The target is a DUF4351 domain-containing protein from a Poribacteria bacterium, and the sequence used here may represent one domain of it. The site is a largely helical surface with a few loop residues at its margins, and the binder is a helical miniprotein of 74 residues. Every structure and every effect on binding described here is computed rather than measured.

Target sequence: MQESPFFQHYIQEAKAEAKEQGLKEGIEQGIEQGERRGMIESIITLLGVQFKTDAVHALKPALESIDDMQDLKQVLLTVPQSDSLEAFMQSLNR

Starting binder sequence: EEEAAEAAELEEEIERLERETREVVQRAGNPEYRTIFRLFTPYLRRIHRHPGGRRRLIRVLREFLRFLRRELRQ

Here is the predicted structure of the unmutated complex.
């Protein structure tokens, strides 16, 4: 029977450590998700300003489907290099 | 197999969403939405060629369609 006071103390310590690790990992994931959201909003804003159109908001679901932050950074860097919305969209198909 | 049948069902839903989205884009009459949809579709299919990608593509197309319908109401 594993009901000794020392066993219960061990279990509570293990639970506390797992909870602390879960909180630390959750904060790190939250920062990463916030950076991704900010990148997506920056891409949409820059596209709207550069190409003078609100239709670019239609691209948000597609940008949200890009999981890799480096891919999103490359998309952001491509915006100022594109002469038109069509040229930008064609560059994504590379 | 069971996974092949699920894939066929998901592909049918994708094709249905694409047809419906094309109709809404045509009704909107906005050339920028037509350009976005025309160039968007092959990109989306390319990046979603992986296990589970069809379900994600369905979600993206539904959100795009929802956005377009919202825009038509203004």
């Amino acid at each position: 029977m594993q009901e000794s006071p020392f066993f219960q103390h061990y279990i509570q310590e293990a639970k506390a450590e797992a909870k602390e690790q879960g909180l630390k990992e959750g904060i790190e994931q939250g920062i990463e998700q916030g950076e991704r959201r900010g990148m997506i909003e920056s891409i949409i804003t820059l596209l709207g300003v550069q190409f003078k159109t609100d239709a670019v908001h239609a691209l948000k679901p597609a940008l949200e489907s890009i999981d890799d932050m480096q891919d999103l950074k490359q998309v952001l860097l491509t915006v100022p290099q594109s002469d038109s919305l069509e040229a930008f969209m064609q560059s994504l198909n590379r | 197999e069971e996974e092949a049948a699920e894939a066929a069902e998901l592909e049918e839903e994708i094709e249905r969403l694409e047809r419906e989205t094309r109709e809404v884009v045509q009704r909107a009459g906005n050339p920028e939405y037509r350009t976005i949809f025309r160039l968007f579709t092959p990109y989306l299919r390319r990046i979603h060629r992986h296990p589970g990608g069809r379900r994600r593509l369905i979600r993206v197309l539904r959100e795009f369609l929802r956005f377009l319908r919202r825009e038509l109401r203004q």

In the starting model, binder helix 2 lays I36, L39, F40 and Y43 across a nonpolar patch that includes target A55, L59, A62, L85, M89 and L92. Helix 3 covers target H57, A58 and P61 and reaches D67. Each variant is made from, and compared with, the best design so far, called the parent sequence.

With I47→L in place, the binder is predicted to bind the target about as before. The helix 2 isoleucine only grazes target S65, whereas leucine rests against it, and binder R46 gains a hydrogen bond to the backbone of target N93. These additions bring no clear advantage, and I47 stays.

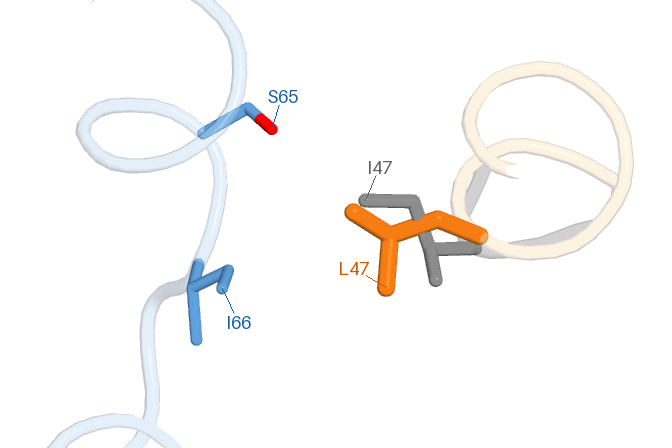
I47→L beside target S65 and I66, with the old side chain in gray, the new one in orange and target residues in blue. In every panel, a dashed line is a polar contact in that particular model; the text goes by what most predictions agree on, which may be fewer bonds.

If F40→L is introduced, predicted binding improves greatly. Both side chains sit on helix 2 against target L59, A62 and M89, so a change of partners does not explain the gain. One inference is that the smaller, more flexible leucine fits this aliphatic patch better than a rigid ring. The change is carried forward.

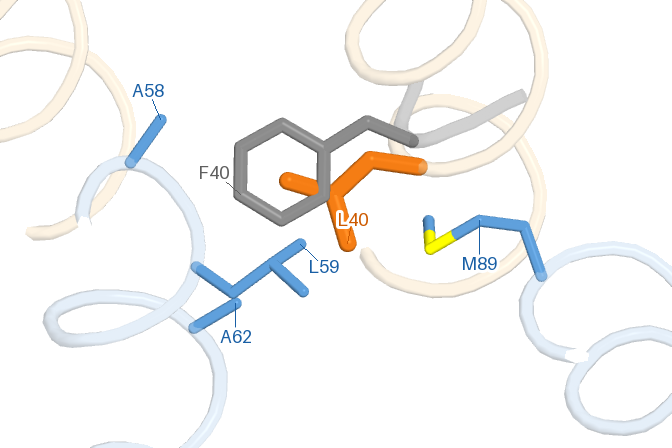
F40→L among target A58, L59, A62 and M89.

After I36→V and R56→K together, the binder shows a large loss in computed affinity. On helix 2, isoleucine leans on target A55 and L85, while the shorter valine only skims that surface, and binder E32 also loses target A55. On helix 3, lysine keeps arginine's salt bridge to target D67 and its hydrogen bond to the S65 backbone. This variant alone cannot apportion the loss, and neither change is kept.

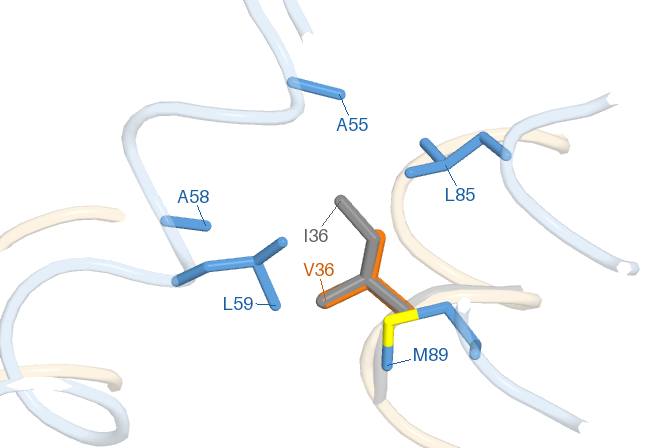
I36→V with target A55, A58, L59, L85 and M89.

After E32→D, the binder is expected to hold the target about as tightly as the parent sequence does. The shorter acid on helix 2 preserves the hydrogen bond to target T53 and trades contact with A55 for L85. Binder I36 and V60 pick up target L59 and A62, respectively, but the rearrangement appears to balance out, and E32 remains.

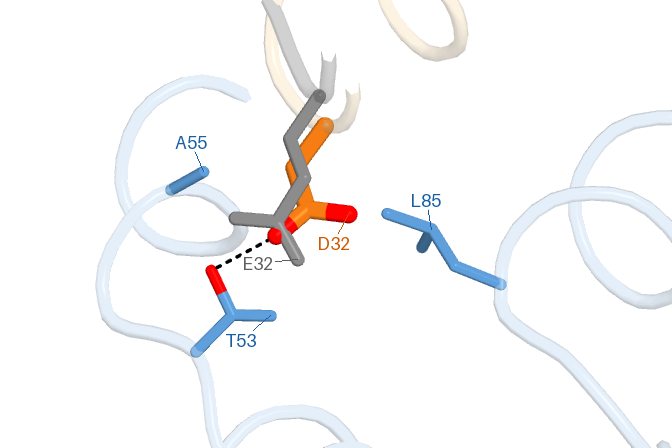
E32→D near target T53, A55 and L85.

The change L68→V makes no appreciable difference to predicted binding. Neither residue at this helix 3 position maintains contact with the target, which plausibly explains why a smaller hydrophobic side chain is tolerated. The parent sequence stands.

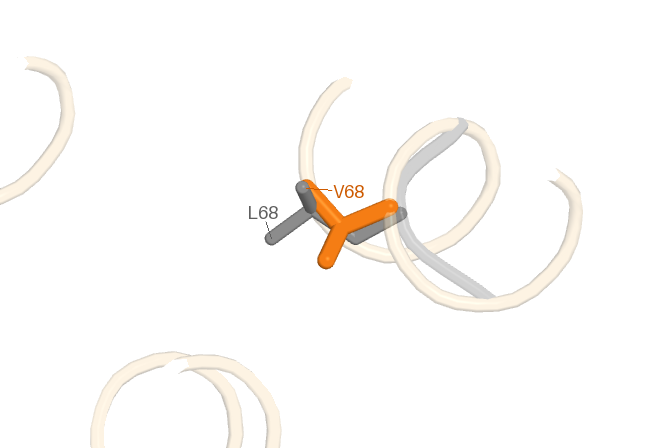
L68→V, with no target residue near enough to be drawn.

The H48→D variant is predicted to bind far less avidly than the parent sequence. Histidine, on helix 2, lightly touches target S65, and aspartate has no lasting partner. Although some contacts form elsewhere, binder Y33, L39 and L40 lose target A58, E86 and L59, respectively. The new negative charge may unsettle the seating of the whole helix, and the change is discarded.

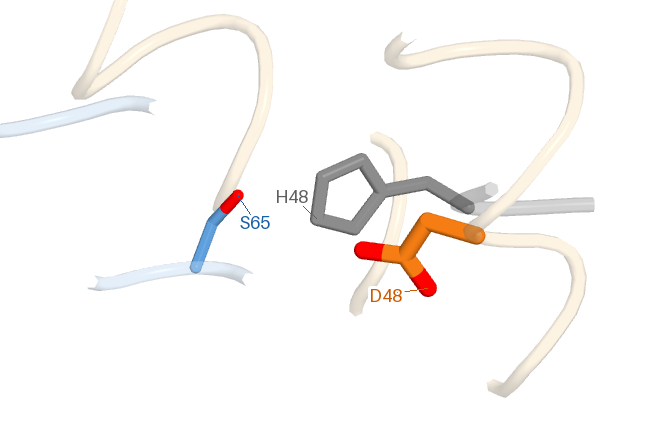
H48→D next to target S65.

Once R46→Q is made, the modelled binder binds much more loosely. Arginine reaches from helix 2 to donate a hydrogen bond to the backbone of target L92. With glutamine the complex cannot be placed reliably, so no new contacts can be read. A shorter, neutral side chain may be unable to supply this anchor, and R46 is retained.

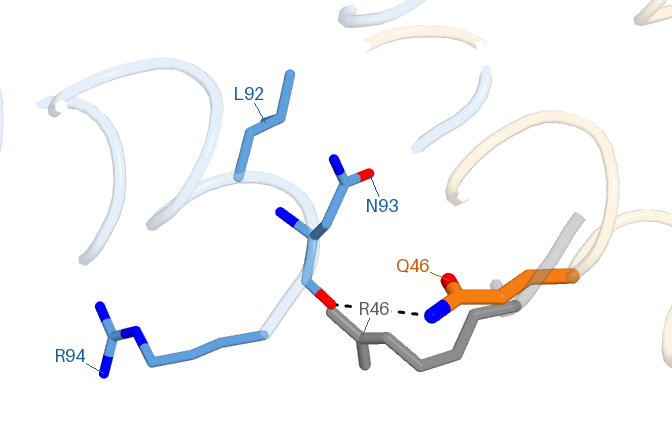
R46→Q with target L92, N93 and R94.

If F67→I is introduced, binding is predicted to improve. The phenylalanine on helix 3 lies against target H57 and A58, whereas isoleucine meets A58 and P61. A compact branched side chain may suit the small nonpolar surfaces of alanine and proline, even though binder E32 loses contact with target A55. The change joins F40→L in the parent sequence.

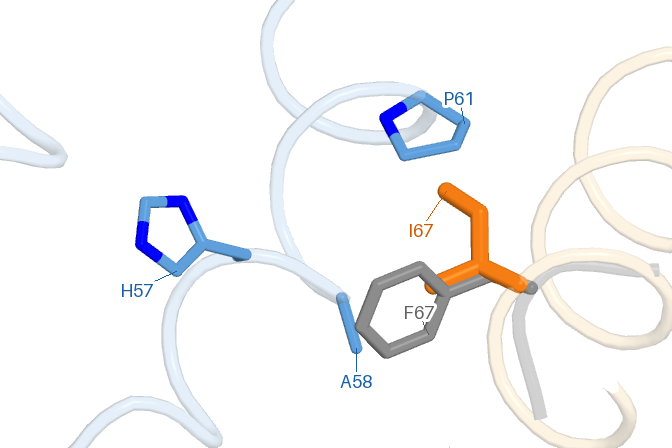
F67→I beside target H57, A58 and P61.

After E1→S and V60→A together, the binder shows a gain in predicted affinity. Position 1, at the N-terminus, has no persistent target contact in either form. On helix 3, valine presses on target P61, while alanine only brushes P61 and S65. Binder Y43 exchanges a backbone hydrogen bond with target N93 for one to the backbone of A62. Binder E32 and I36 gain target A55 and M89, while binder Y33 and L39 lose target A58 and Q90. Less bulk at position 60 may let the helices settle differently, but neither change is tested alone. Both are carried forward.

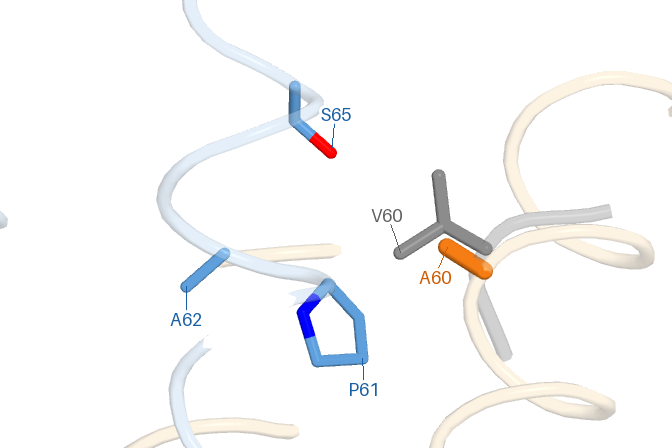
V60→A with target P61, A62 and S65.

After I36→V alone, the binder is expected to hold on about as tightly as the parent sequence. Valine keeps target M89 but gives up A55 and L85. Among other shifts, binder Y33 gains a hydrogen bond to the target A55 backbone and binder L44 meets target A62, perhaps in compensation. This points toward R56→K as the cause of the earlier paired loss, although the parent sequence has since changed. I36 stays.

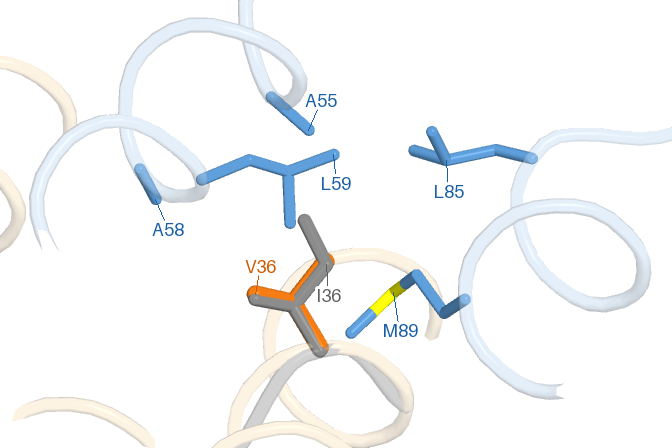
I36→V among target A55, A58, L59, L85 and M89.

The change R56→N makes the binder bind worse in the prediction. Arginine forms a salt bridge with target D67, in a loop, whereas the short, neutral asparagine finds no stable partner. Loss of that long-reaching charge pair is the likely cost, and the change is dropped.

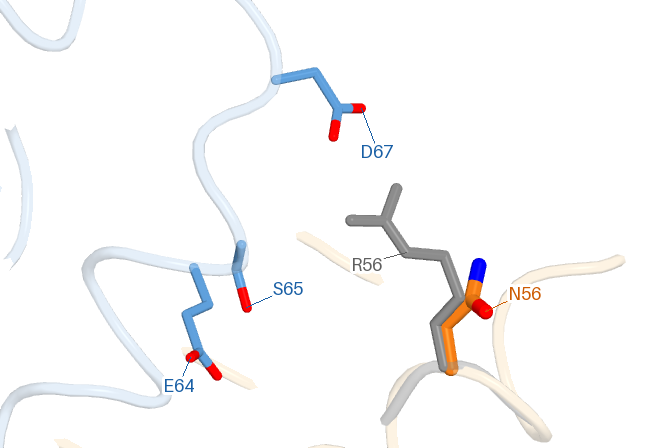
R56→N near target E64, S65 and D67.

The E32→D variant, made from the present parent sequence, is predicted to bind far less avidly. Aspartate again hydrogen bonds to target T53 and loses A55, but now gains nothing from L85. Binder I36 and H48 lose target M89 and S65, although binder Y33 recovers target A58. A change that was neutral earlier is thus costly here, possibly because the adjusted interface depends on glutamate's extra reach. E32 is kept.

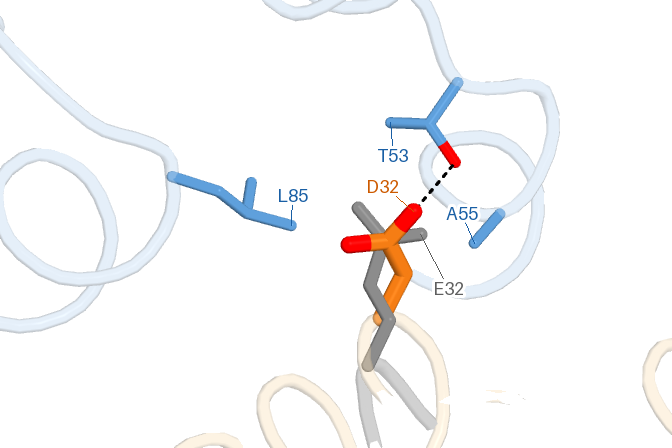
E32→D with target T53, A55 and L85.

Once A5→E is made, the binder is predicted to bind much as before. The position lies on helix 1, and neither alanine nor glutamate engages the target, so the added charge presumably has little to act on. The change is not retained.

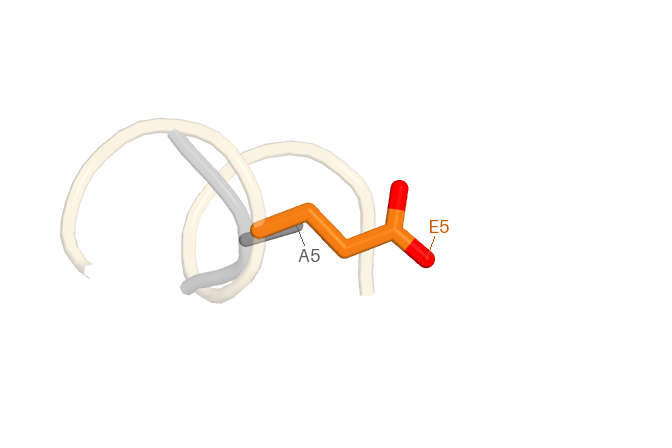
A5→E, with no target residue within drawing range.

If Y33→T is introduced, predicted binding weakens sharply. Tyrosine on helix 2 covers target A55, and the threonine variant yields no dependable arrangement of the complex. A small β-branched residue may both cover less surface and support the helix less well. Y33 remains.

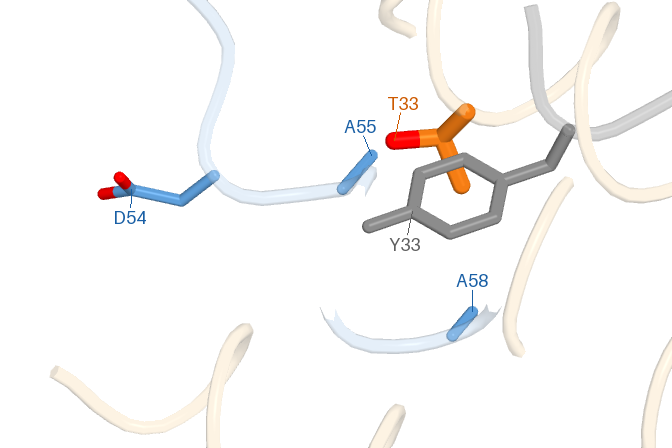
Y33→T beside target D54, A55 and A58.

After Y33→W, the binder shows a large loss in computed affinity. Tryptophan keeps target A55 and adds A58, but binder L40 loses target L59. Binder E63 also moves away from the like-charged target E64, without rescuing the result. The larger ring may displace the central contacts, which suggests that tyrosine is close to the size this position accepts. The change is discarded.

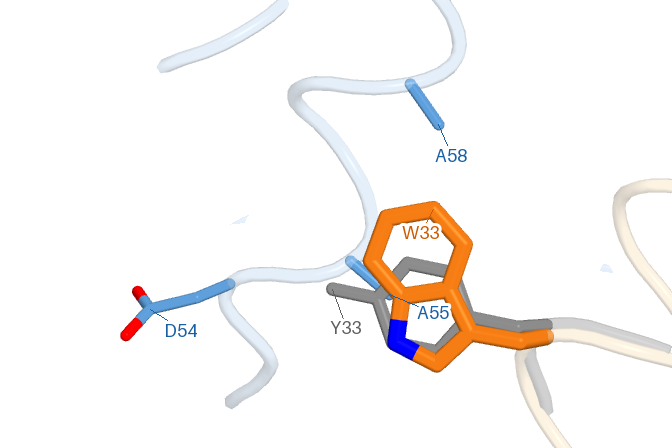
Y33→W beside target D54, A55 and A58.

After R56→K alone, the binder is expected to hold the target far more loosely than the parent sequence does. Lysine keeps the positive charge but makes only glancing contact with target S65 and D67 in place of the salt bridge. Binder L44 gains target A62, while binder Y43 loses its hold on that residue and binder E32 loses target A55. Arginine's length and guanidinium group therefore seem to matter beyond charge, and these wider losses may explain why lysine fares worse than asparagine. R56 stays.

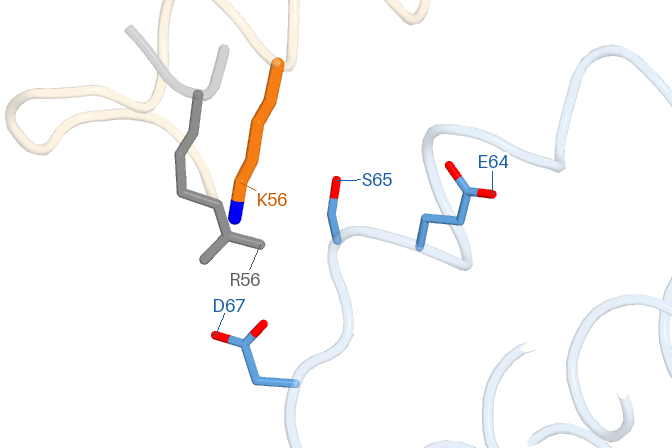
R56→K near target E64, S65 and D67.

The change R46→Y makes predicted binding much worse. In this parent sequence, arginine hydrogen bonds to the backbones of both target L92 and N93, whereas the tyrosine variant has no trustworthy bound model. Together with the glutamine result, this suggests a need for a long, flexible side chain with several hydrogen bond donors. Arginine is retained.

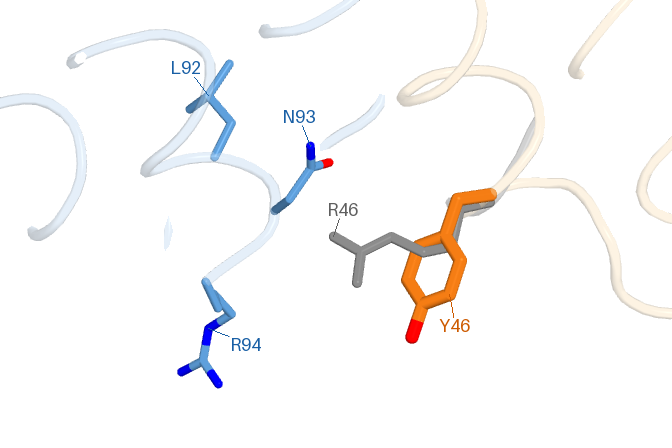
R46→Y with target L92, N93 and R94.

The L44→M variant is predicted to bind far less avidly than the parent sequence. Leucine on helix 2 lies at the fringe of target P61, A62 and S65, and methionine settles directly on A62. Binder Y43 then loses its hydrogen bond to that residue's backbone, and binder E32 loses target A55. The longer side chain may crowd its neighbour out of a more useful interaction, and it is not kept.

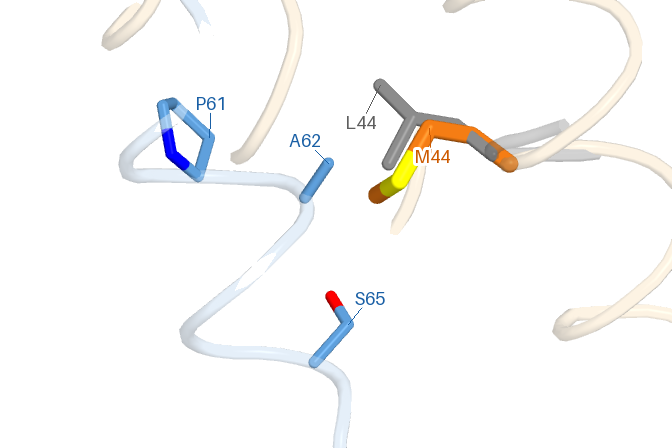
L44→M among target P61, A62 and S65.

Once H48→R is made, the binder is predicted to bind much more loosely. Histidine by now rests against target S65 and hydrogen bonds to it, while the arginine variant cannot be positioned with confidence. Since aspartate also fares poorly, the position seems to favor a compact, largely neutral polar ring over either charge. H48 remains.

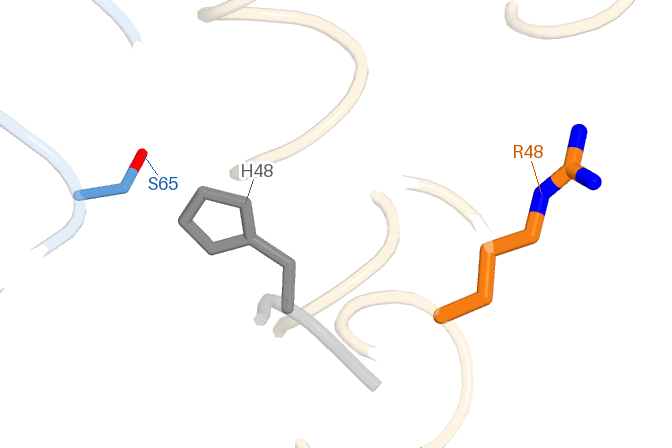
H48→R near target S65, with the variant laid onto the pose of the parent sequence.

The best design overall carries E1→S, F40→L, V60→A and F67→I. Its interface is modelled with confidence, and it is predicted to bind far better than the starting design.

Final binder sequence: SEEAAEAAELEEEIERLERETREVVQRAGNPEYRTIFRLLTPYLRRIHRHPGGRRRLIRALREFLRILRRELRQ

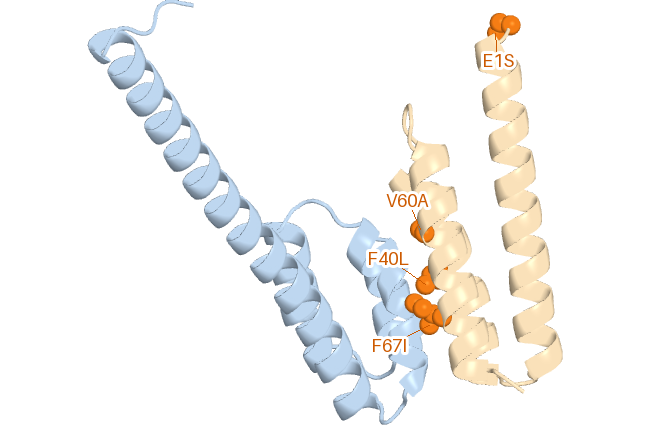
The whole final complex, with the target in pale blue, the binder in pale orange and the side chains that differ from the start as orange spheres.

The predictions favor a binder that meets the nonpolar centre of this site with aliphatic side chains of moderate size. Leucine at binder position 40, against target L59, A62 and M89, and isoleucine at 67, against target A58 and P61, each outperform phenylalanine. Binder position 36 accepts isoleucine or valine in the final setting, position 44 prefers leucine to methionine, and position 33 prefers tyrosine over target A55 to the smaller and larger residues tried. Alanine at binder position 60 is favored, though its evidence is shared with E1→S.

Around this centre, the predictions favor polar side chains of particular reach and shape: binder E32 at target T53, binder R46 at the target L92 and N93 backbones, binder H48 at target S65 and binder R56 at target D67. Binder Y43 at target A62 and binder R38 at target E86 also take part, but are never varied. The predictions discourage replacing the tested polar anchors, even with residues of the same charge, and adding a local contact at the expense of neighbouring ones. The changes tried away from the interface, at binder positions 5 and 68, offer no predicted benefit.